# Designing a minibinder for methylated-DNA--[protein]-cysteine S-methyltransferase

The target was methylated-DNA--[protein]-cysteine S-methyltransferase from Gammaproteobacteria, possibly a single domain of it.

Target sequence: MSREVVRQLRAYFTDPQWQFSLPVTPQGTPFQQRVWQFMCSIPVGETRRYGDVAQALNSAPRAVGGACRHNPVPLVVPCHRIVAANGLGGFNGCRDGAELAFKQWLLKHERA

Starting binder sequence: MIEIFIDARKRSSKTRKALRKLFSAVEGGPDGLQKFFDYIEEQLDKDDDDEFIQDLFSVLHSML

Predicted starting complex, target first:
Amino acid sequence: MSREVVRQLRAYFTDPQWQFSLPVTPQGTPFQQRVWQFMCSIPVGETRRYGDVAQALNSAPRAVGGACRHNPVPLVVPCHRIVAANGLGGFNGCRDGAELAFKQWLLKHERA
Amino acid sequence: MIEIFIDARKRSSKTRKALRKLFSAVEGGPDGLQKFFDYIEEQLDKDDDDEFIQDLFSVLHSML
């Protein structure tokens, strides 16, 4: 399992359009699974705001953030494509530039 | 980098070494991604370490 995950991550960083094909089904509440399924529908290179996701799921931004924090398979389930209204913002609110550098780099990779 | 090291100090040596290579790539360093994946694959060749991979994913997830 770990070797296959690593192989597919290398493929993703070579080509951001790589479609992950891992035999994992993220375990979570029905609401968490709805949020994760919504994330998987966000095209590579696009982002959505927490409030927009919340509105689409008849929920609240804080609940969407909670589901993002419980995502057991980051990158494969693309929680990095959900951002705050005023920037990239992580699941725990605003963070300084060092903590956001990885998220910014991923999004830049996807827009290349 | 300092904040990542502070968080990573609770992590295994393998996780800390992998993160240094990845963040070299994030900062625009040449070959950082190659070194990152080569290091991980080298560690998995020695033993199949799912805990290392899960630990690495957990740290990366915390920055999203």

All structures and binding effects described here were computed, and none was measured in an experiment.

## F23L, E27M, D49A and L60F

With F23L, E27M, D49A and L60F, predicted binding was stronger than for the starting binder. At binder position 60, leucine had reached only target F102, whereas the phenylalanine also met L9, F13, P74 and L75. E27 had made no lasting contact, but M27 lay against target A101, F102 and W105. L23 kept its predecessor's contact with target F102, and A49 grazed target S2. Better coverage of this hydrophobic surface probably explained the gain, though no substitution was tested alone. This variant became the parent, the design on which subsequent substitutions were made.

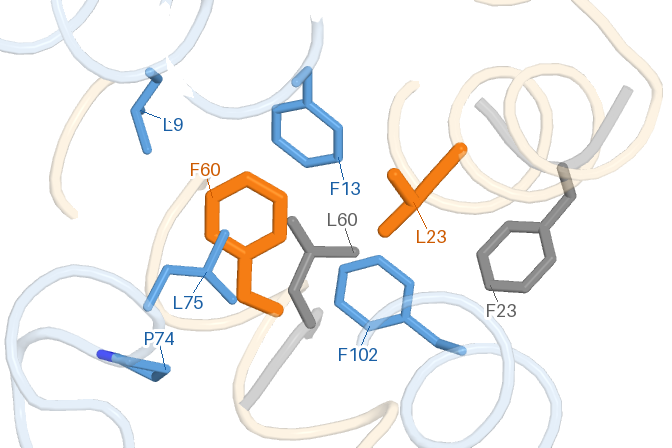
L60F and F23L near target L9, F13, P74, L75 and F102, with old side chains in gray, new ones in orange and target residues in blue. Each close-up shows one of several predicted models, with close polar atoms joined by dashes; the text counts only contacts that most of the models share.

## V26F, L33F, L44Y and L64P

The predicted effect of V26F, L33F, L44Y and L64P was strongly negative. The binder shifted, and its salt bridges to target R3 disappeared. F26 and Y44 lost the contacts of the smaller residues they replaced, although F33 added target W105. L64 had rested against target H80, F102 and K103, while the proline only brushed target Y50. Added bulk and a rigid terminus may both have disturbed the fit.

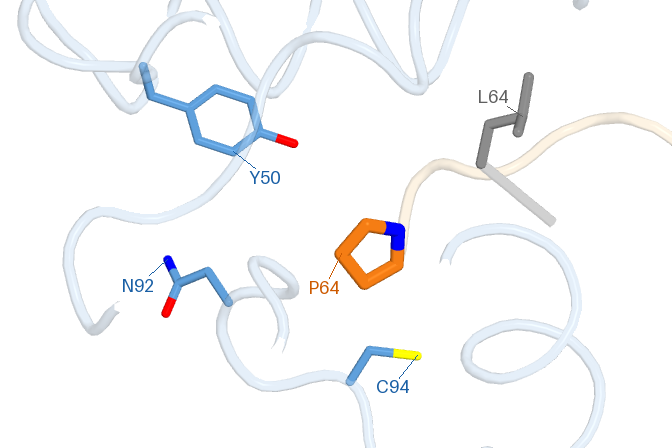
L64P with target Y50, N92 and C94, the parent binder laid onto the new pose.

## E41R, A49K, F60W and L64K

Combining E41R, A49K, F60W and L64K made predicted binding much weaker. The binder could not be placed reliably, so only the old contacts offered clues. E41 had paired with target R3 and R10, which an arginine would be expected to repel. Tryptophan may also have been too large for the F60 site, and lysine was a poor chemical match for the ring contacts of L64.

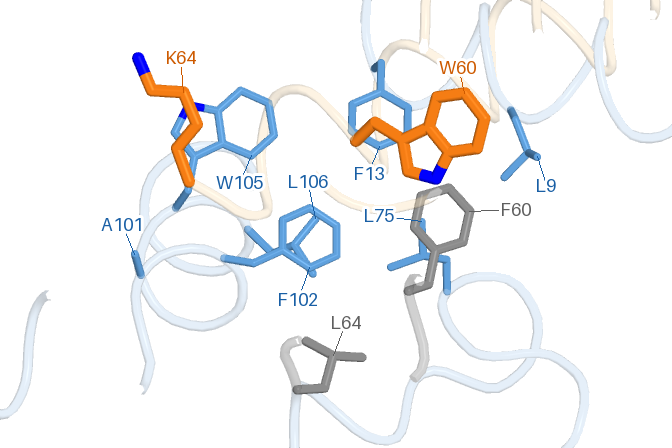
F60W and L64K near target L9, F13, L75, F102 and W105, the variant laid onto the parent's pose.

## L33P, E41Y, I53T and L56G

L33P, E41Y, I53T and L56G had a large negative predicted effect, again leaving no trustworthy binding position. In the parent, L33 had touched target F13, E41 the arginines, I53 target S2 and L56, faintly, target L9. Proline in the binder's second helix and glycine in its third could have destabilized the fold, since both tend to disrupt helices.

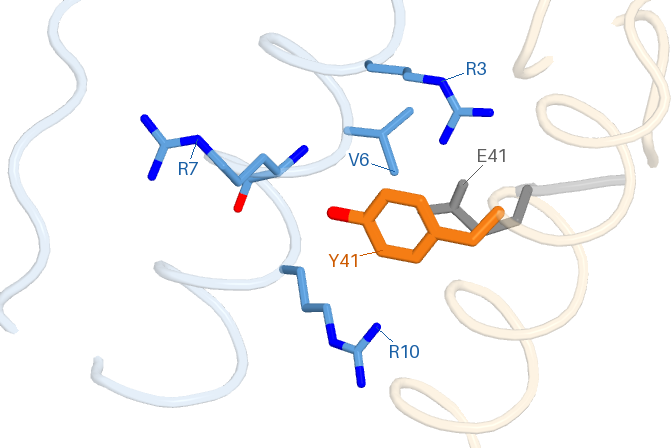
E41Y beside target R3, V6, R7 and R10.

## I40V and L64K

Predicted binding was weaker after I40V and L64K. V40 still touched target V6. K64, however, left target H80, F102 and K103 to lie against C79 and hydrogen-bond to the C68 backbone, while binder H61 lost target P74. The new polar contact apparently did not repay the lost packing, although the shorter valine may also have contributed.

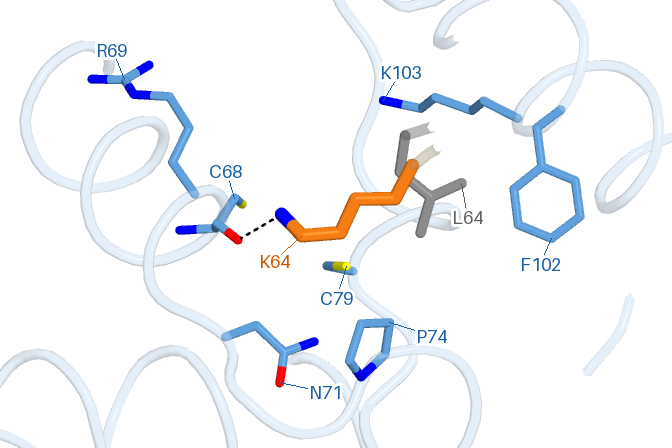
L64K among target C68, C79, F102 and K103.

## M1S and V26A

The variant carrying M1S and V26A showed much stronger predicted binding. Binder position 1 stayed clear of the target, and A26 gave up the valine's contacts with target F13 and W105. Meanwhile, the backbone of binder M27 gained a hydrogen bond to target W105, and binder I6 reached target P72. Alanine favors helices and may have let the first helix settle more comfortably, but the contacts did not fully explain so large a gain. Both substitutions were carried into the new parent.

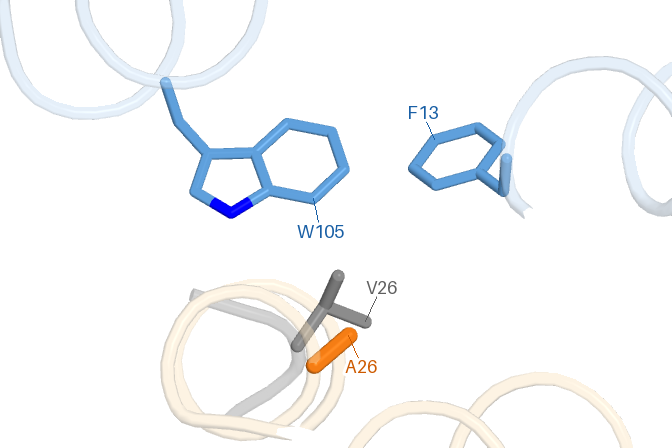
V26A next to target F13 and W105.

## L23Y, E41S and F57L

L23Y, E41S and F57L weakened predicted binding sharply. The binder adopted a different pose. F57 had sat among target V5, V73, P74 and V76, but the leucine reached only S2. Y23 kept target F102 while trading F13 for A98 and A101, and S41 replaced the arginine salt bridges with a hydrogen bond to target R10. Losing the aromatic anchor at position 57 was one plausible cause.

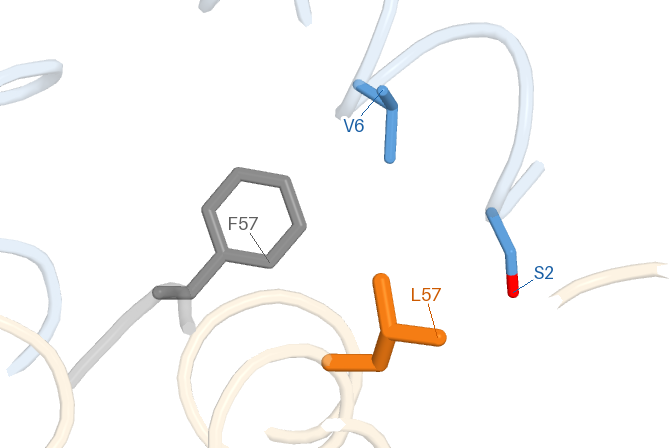
F57L with target S2 and V6, the parent binder laid onto the new pose.

## Q34D and E41D

Q34D and E41D left predicted binding essentially unchanged, so the parent was kept. Binder position 34 was outside the interface with either side chain. The shorter aspartate at position 41 retained the salt bridge to target R10 but no longer reached R3, and binder I6 lost target P72. Neither lost contact appeared essential.

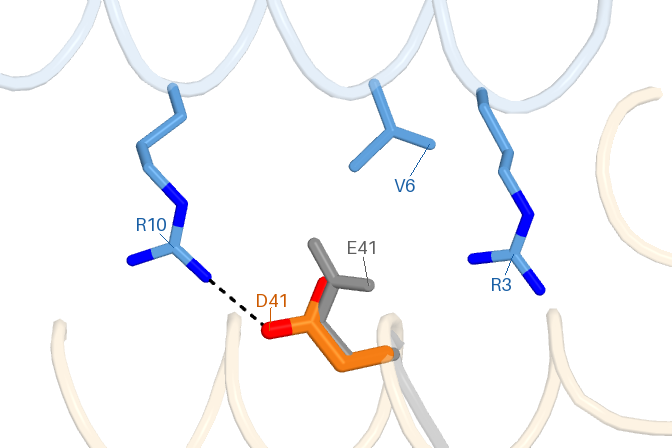
E41D facing target R3, V6 and R10.

## L23I, E41Y and D45T

The predicted effect of L23I, E41Y and D45T was roughly neutral, and they were not adopted. I23 kept target F102 but lost F13. Y41 leaned against target V6 instead of pairing with R3 and R10, and T45 lost the aspartate's bridge to R3. These exposed salt bridges therefore seemed dispensable, although new contacts from binder L44 to target S2 and from binder H61 to the target C68 backbone may have compensated.

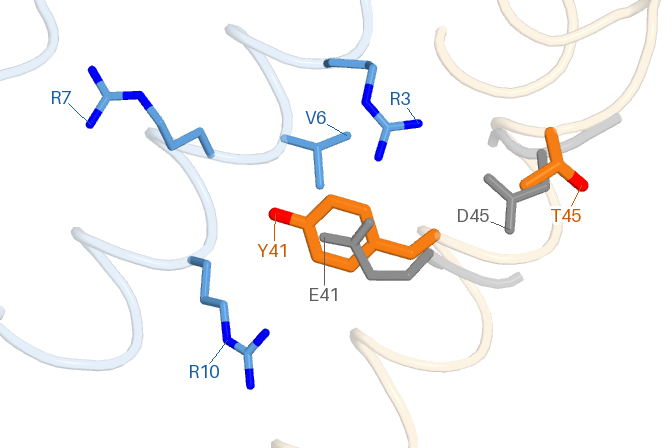
E41Y and D45T near target R3, V6, R7 and R10.

## L33Y and E41S

For L33Y with E41S, the predicted effect was negative. Y33 touched target F13, as the leucine had, while S41 lost the salt bridges and only skimmed target R10. Backbone hydrogen bonds appeared to target R10 and R95, but the one from binder M27 to target W105 was lost. Because the previous variant had tolerated losing the salt bridges, the bulky tyrosine was the likelier, though unproven, cause.

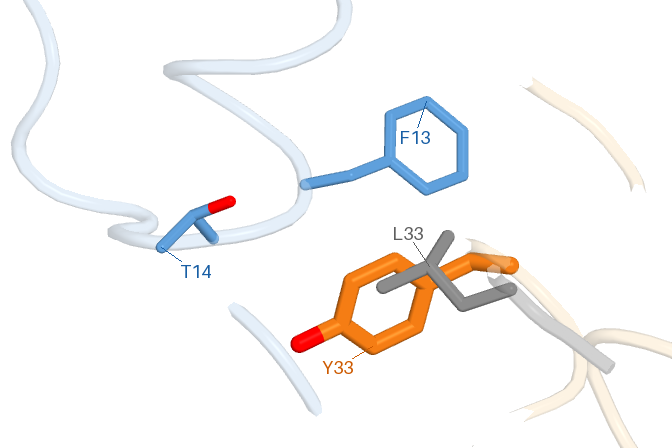
L33Y beside target F13 and T14.

## F37S and F60M

Predicted binding fell steeply with F37S and F60M. F37 had covered target V6, L9, R10 and F13, whereas the serine met only R10, to which it hydrogen-bonded. M60 kept target L9, L75 and F102 but lost F13 and P74. Both substitutions removed a broad ring from the hydrophobic center of the interface, which probably explained the loss, though their shares could not be separated.

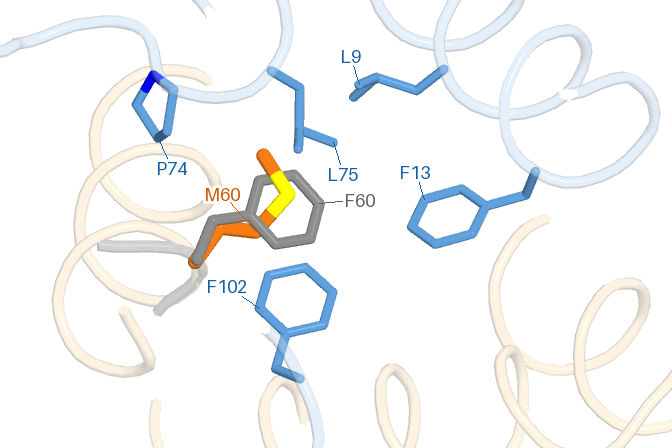
F60M against target L9, F13, P74, L75 and F102.

## I4L and D45E

I4L and D45E made no appreciable difference to predicted binding, and the parent stood. L4 lost the isoleucine's contact with target V24, outside the main site. E45 preserved the salt bridge to target R3, suggesting that this flexible arginine could accommodate either length of acidic side chain.

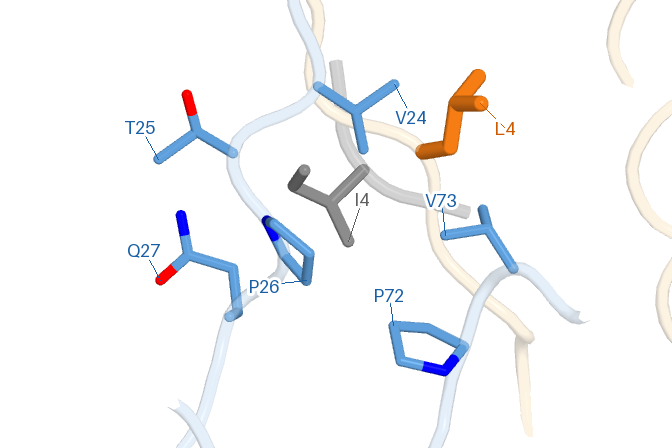
I4L near target V24, T25, P26 and Q27.

## F5V and M27P

F5V together with M27P gave weaker predicted binding. Neither residue at binder position 5 engaged the target. P27 still touched target W105 but lost both F102 and the backbone hydrogen bond to W105. Binder A26 gained target W105, while binder L23 and F60 lost target F13. Proline lacks methionine's reach and constrains the backbone, so it may have unsettled this end of the first helix.

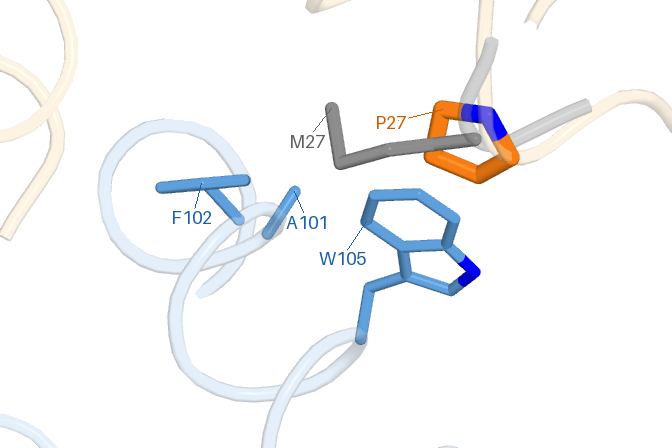
M27P beside target A101, F102 and W105.

## M27F, A49K, I53M and F57Y

The predicted effect of M27F, A49K, I53M and F57Y was negative and large. Y57 retained target V5 but lost V73, P74 and V76, perhaps because its hydroxyl did not suit that nonpolar site. F27 covered target A101, F102 and W105 without the backbone hydrogen bond. K49 and binder D50 both lost target S2. M53 extended from target S2 to V5 and V6, but that did not rescue the combination.

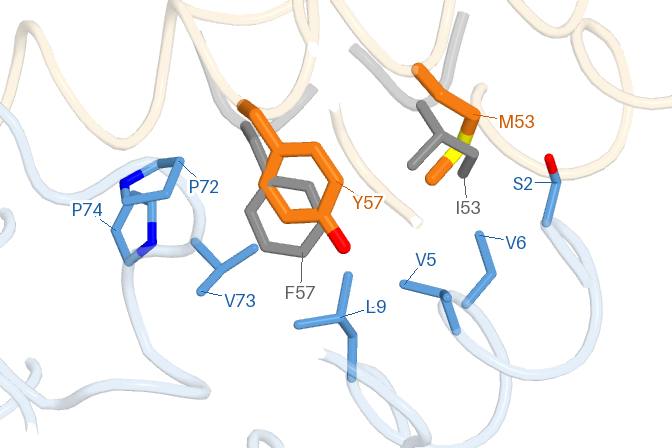
F57Y and I53M near target S2, V5, V6, V73 and P74.

## M27P and L33V

When M27P was paired with L33V, predicted binding was weaker. P27 again lost target F102 and the hydrogen bond to W105. V33 maintained the contact with target F13, which binder F36 now touched as well. Seeing the same losses with a different accompanying substitution strengthened the case against proline at position 27.

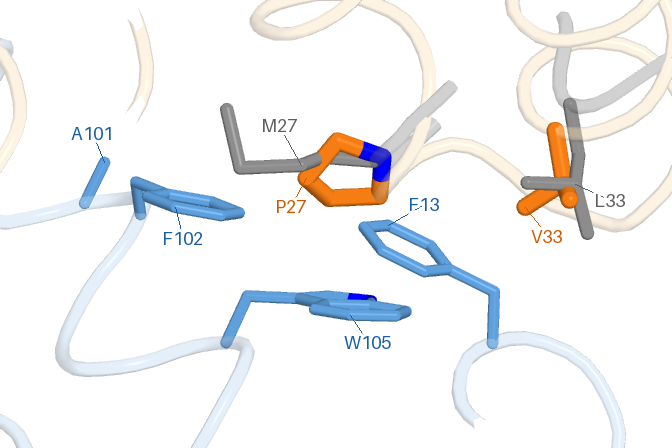
M27P and L33V with target F13, A101, F102 and W105.

## G28T, L33T and H61Q

G28T, L33T and H61Q had a positive predicted effect. Binder position 28 remained off the interface. T33 made only glancing contact with target F13, and binder F36 now lay against that ring. Q61 kept the histidine's hydrogen bond to the target R69 backbone, but lost its packing there and its backbone hydrogen bond to target N92. These contacts did not clearly explain the gain, and no single substitution could be credited. All were retained in the new parent.

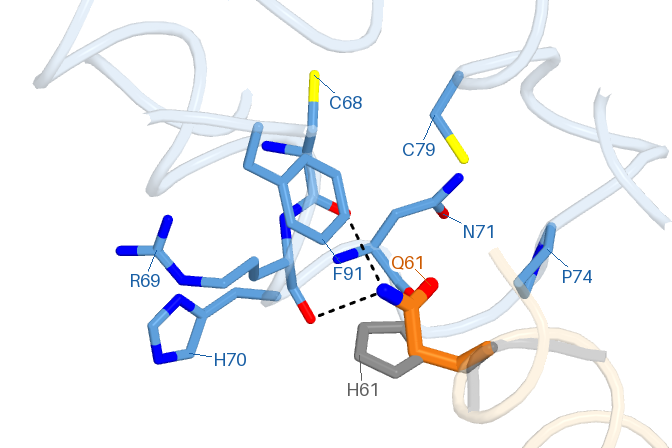
H61Q near target C68, R69, N71, P74 and F91.

## L44Q and I53L

With L44Q and I53L, predicted binding stayed about level, and neither was carried forward. Q44 kept target R3 and V6 and added hydrogen bonds to S2 and R3, while L53 reached target V5 as well as S2. Binder D38 gained a salt bridge to target R10, but binder F37 lost target V6 and binder D50 lost target S2. The gains and losses may simply have cancelled.

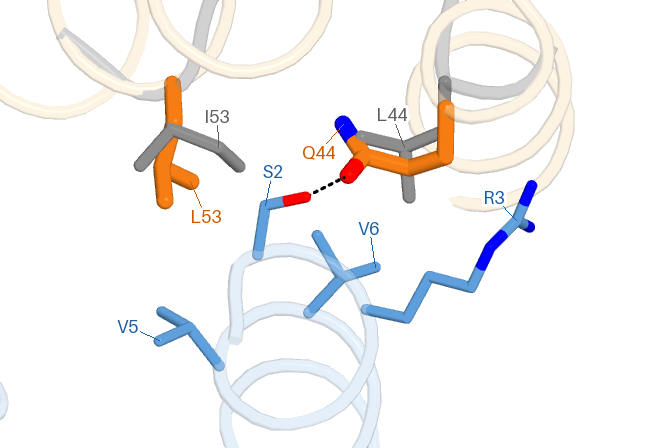
L44Q and I53L against target S2, R3, V5 and V6.

## L23V, M27R and A49M

L23V, M27R and A49M led to far weaker predicted binding. V23 kept target F102 but lost F13, M49 settled against target S2, and binder L64 exchanged target P74 for L106. R27 preserved the methionine's contacts and added target A101, so the contacts alone explained little. Placing a charge against the target's aromatic rings may have been costly, as may shortening the side chain at position 23.

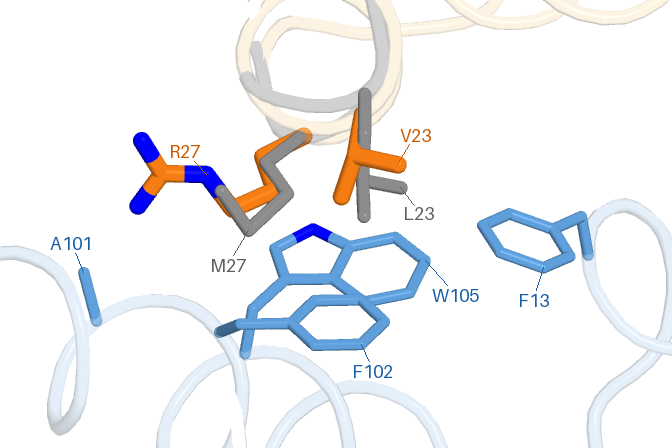
M27R and L23V near target F13, A101, F102 and W105.

## The final design

The best design overall was the G28T, L33T and H61Q variant, which had inherited M1S, F23L, V26A, E27M, D49A and L60F. Its interface was modelled with confidence, and its predicted binding was much stronger than the starting binder's.

Final binder sequence: SIEIFIDARKRSSKTRKALRKLLSAAMTGPDGTQKFFDYIEEQLDKDDADEFIQDLFSVFQSML

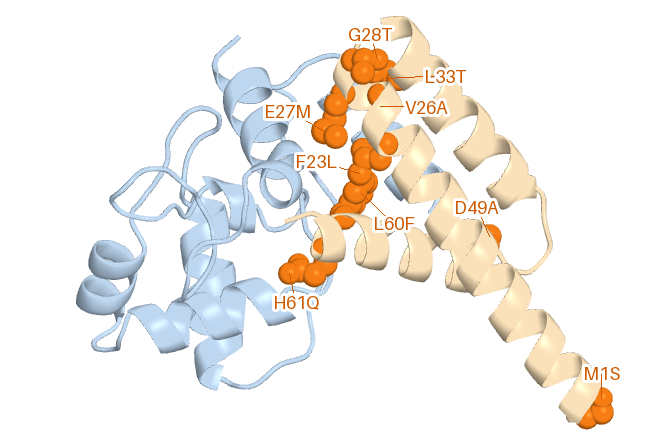
The final complex, with the target in pale blue, the binder in pale orange and side chains that differ from the start as orange spheres.

## What this target wanted from a binder

The predictions favored a hydrophobic center built on binder phenylalanines: F37 against target V6, L9, R10 and F13; F57 against target V5, V73, P74 and V76; and F60 against target L9, P74, L75 and F102. Every variant that replaced one of them fared much worse, though always alongside other substitutions. Around target F102, the favored binder residues were aliphatic: L23, M63, L64 and M27, whose backbone also hydrogen-bonded to target W105.

Small side chains at binder positions 26 and 33 accompanied gains, and aromatic ones accompanied losses. The rim was more permissive. Acidic residues at binder positions 41 and 45 complemented target R3 and R10 but could be replaced, and glutamine at position 61 was enough to hydrogen-bond to the target R69 backbone.

The predictions argued against proline or glycine substitutions in the contacting helices, positive charges at binder positions 27, 41 and 64, and exchanging central hydrophobic packing for hydrogen bonds.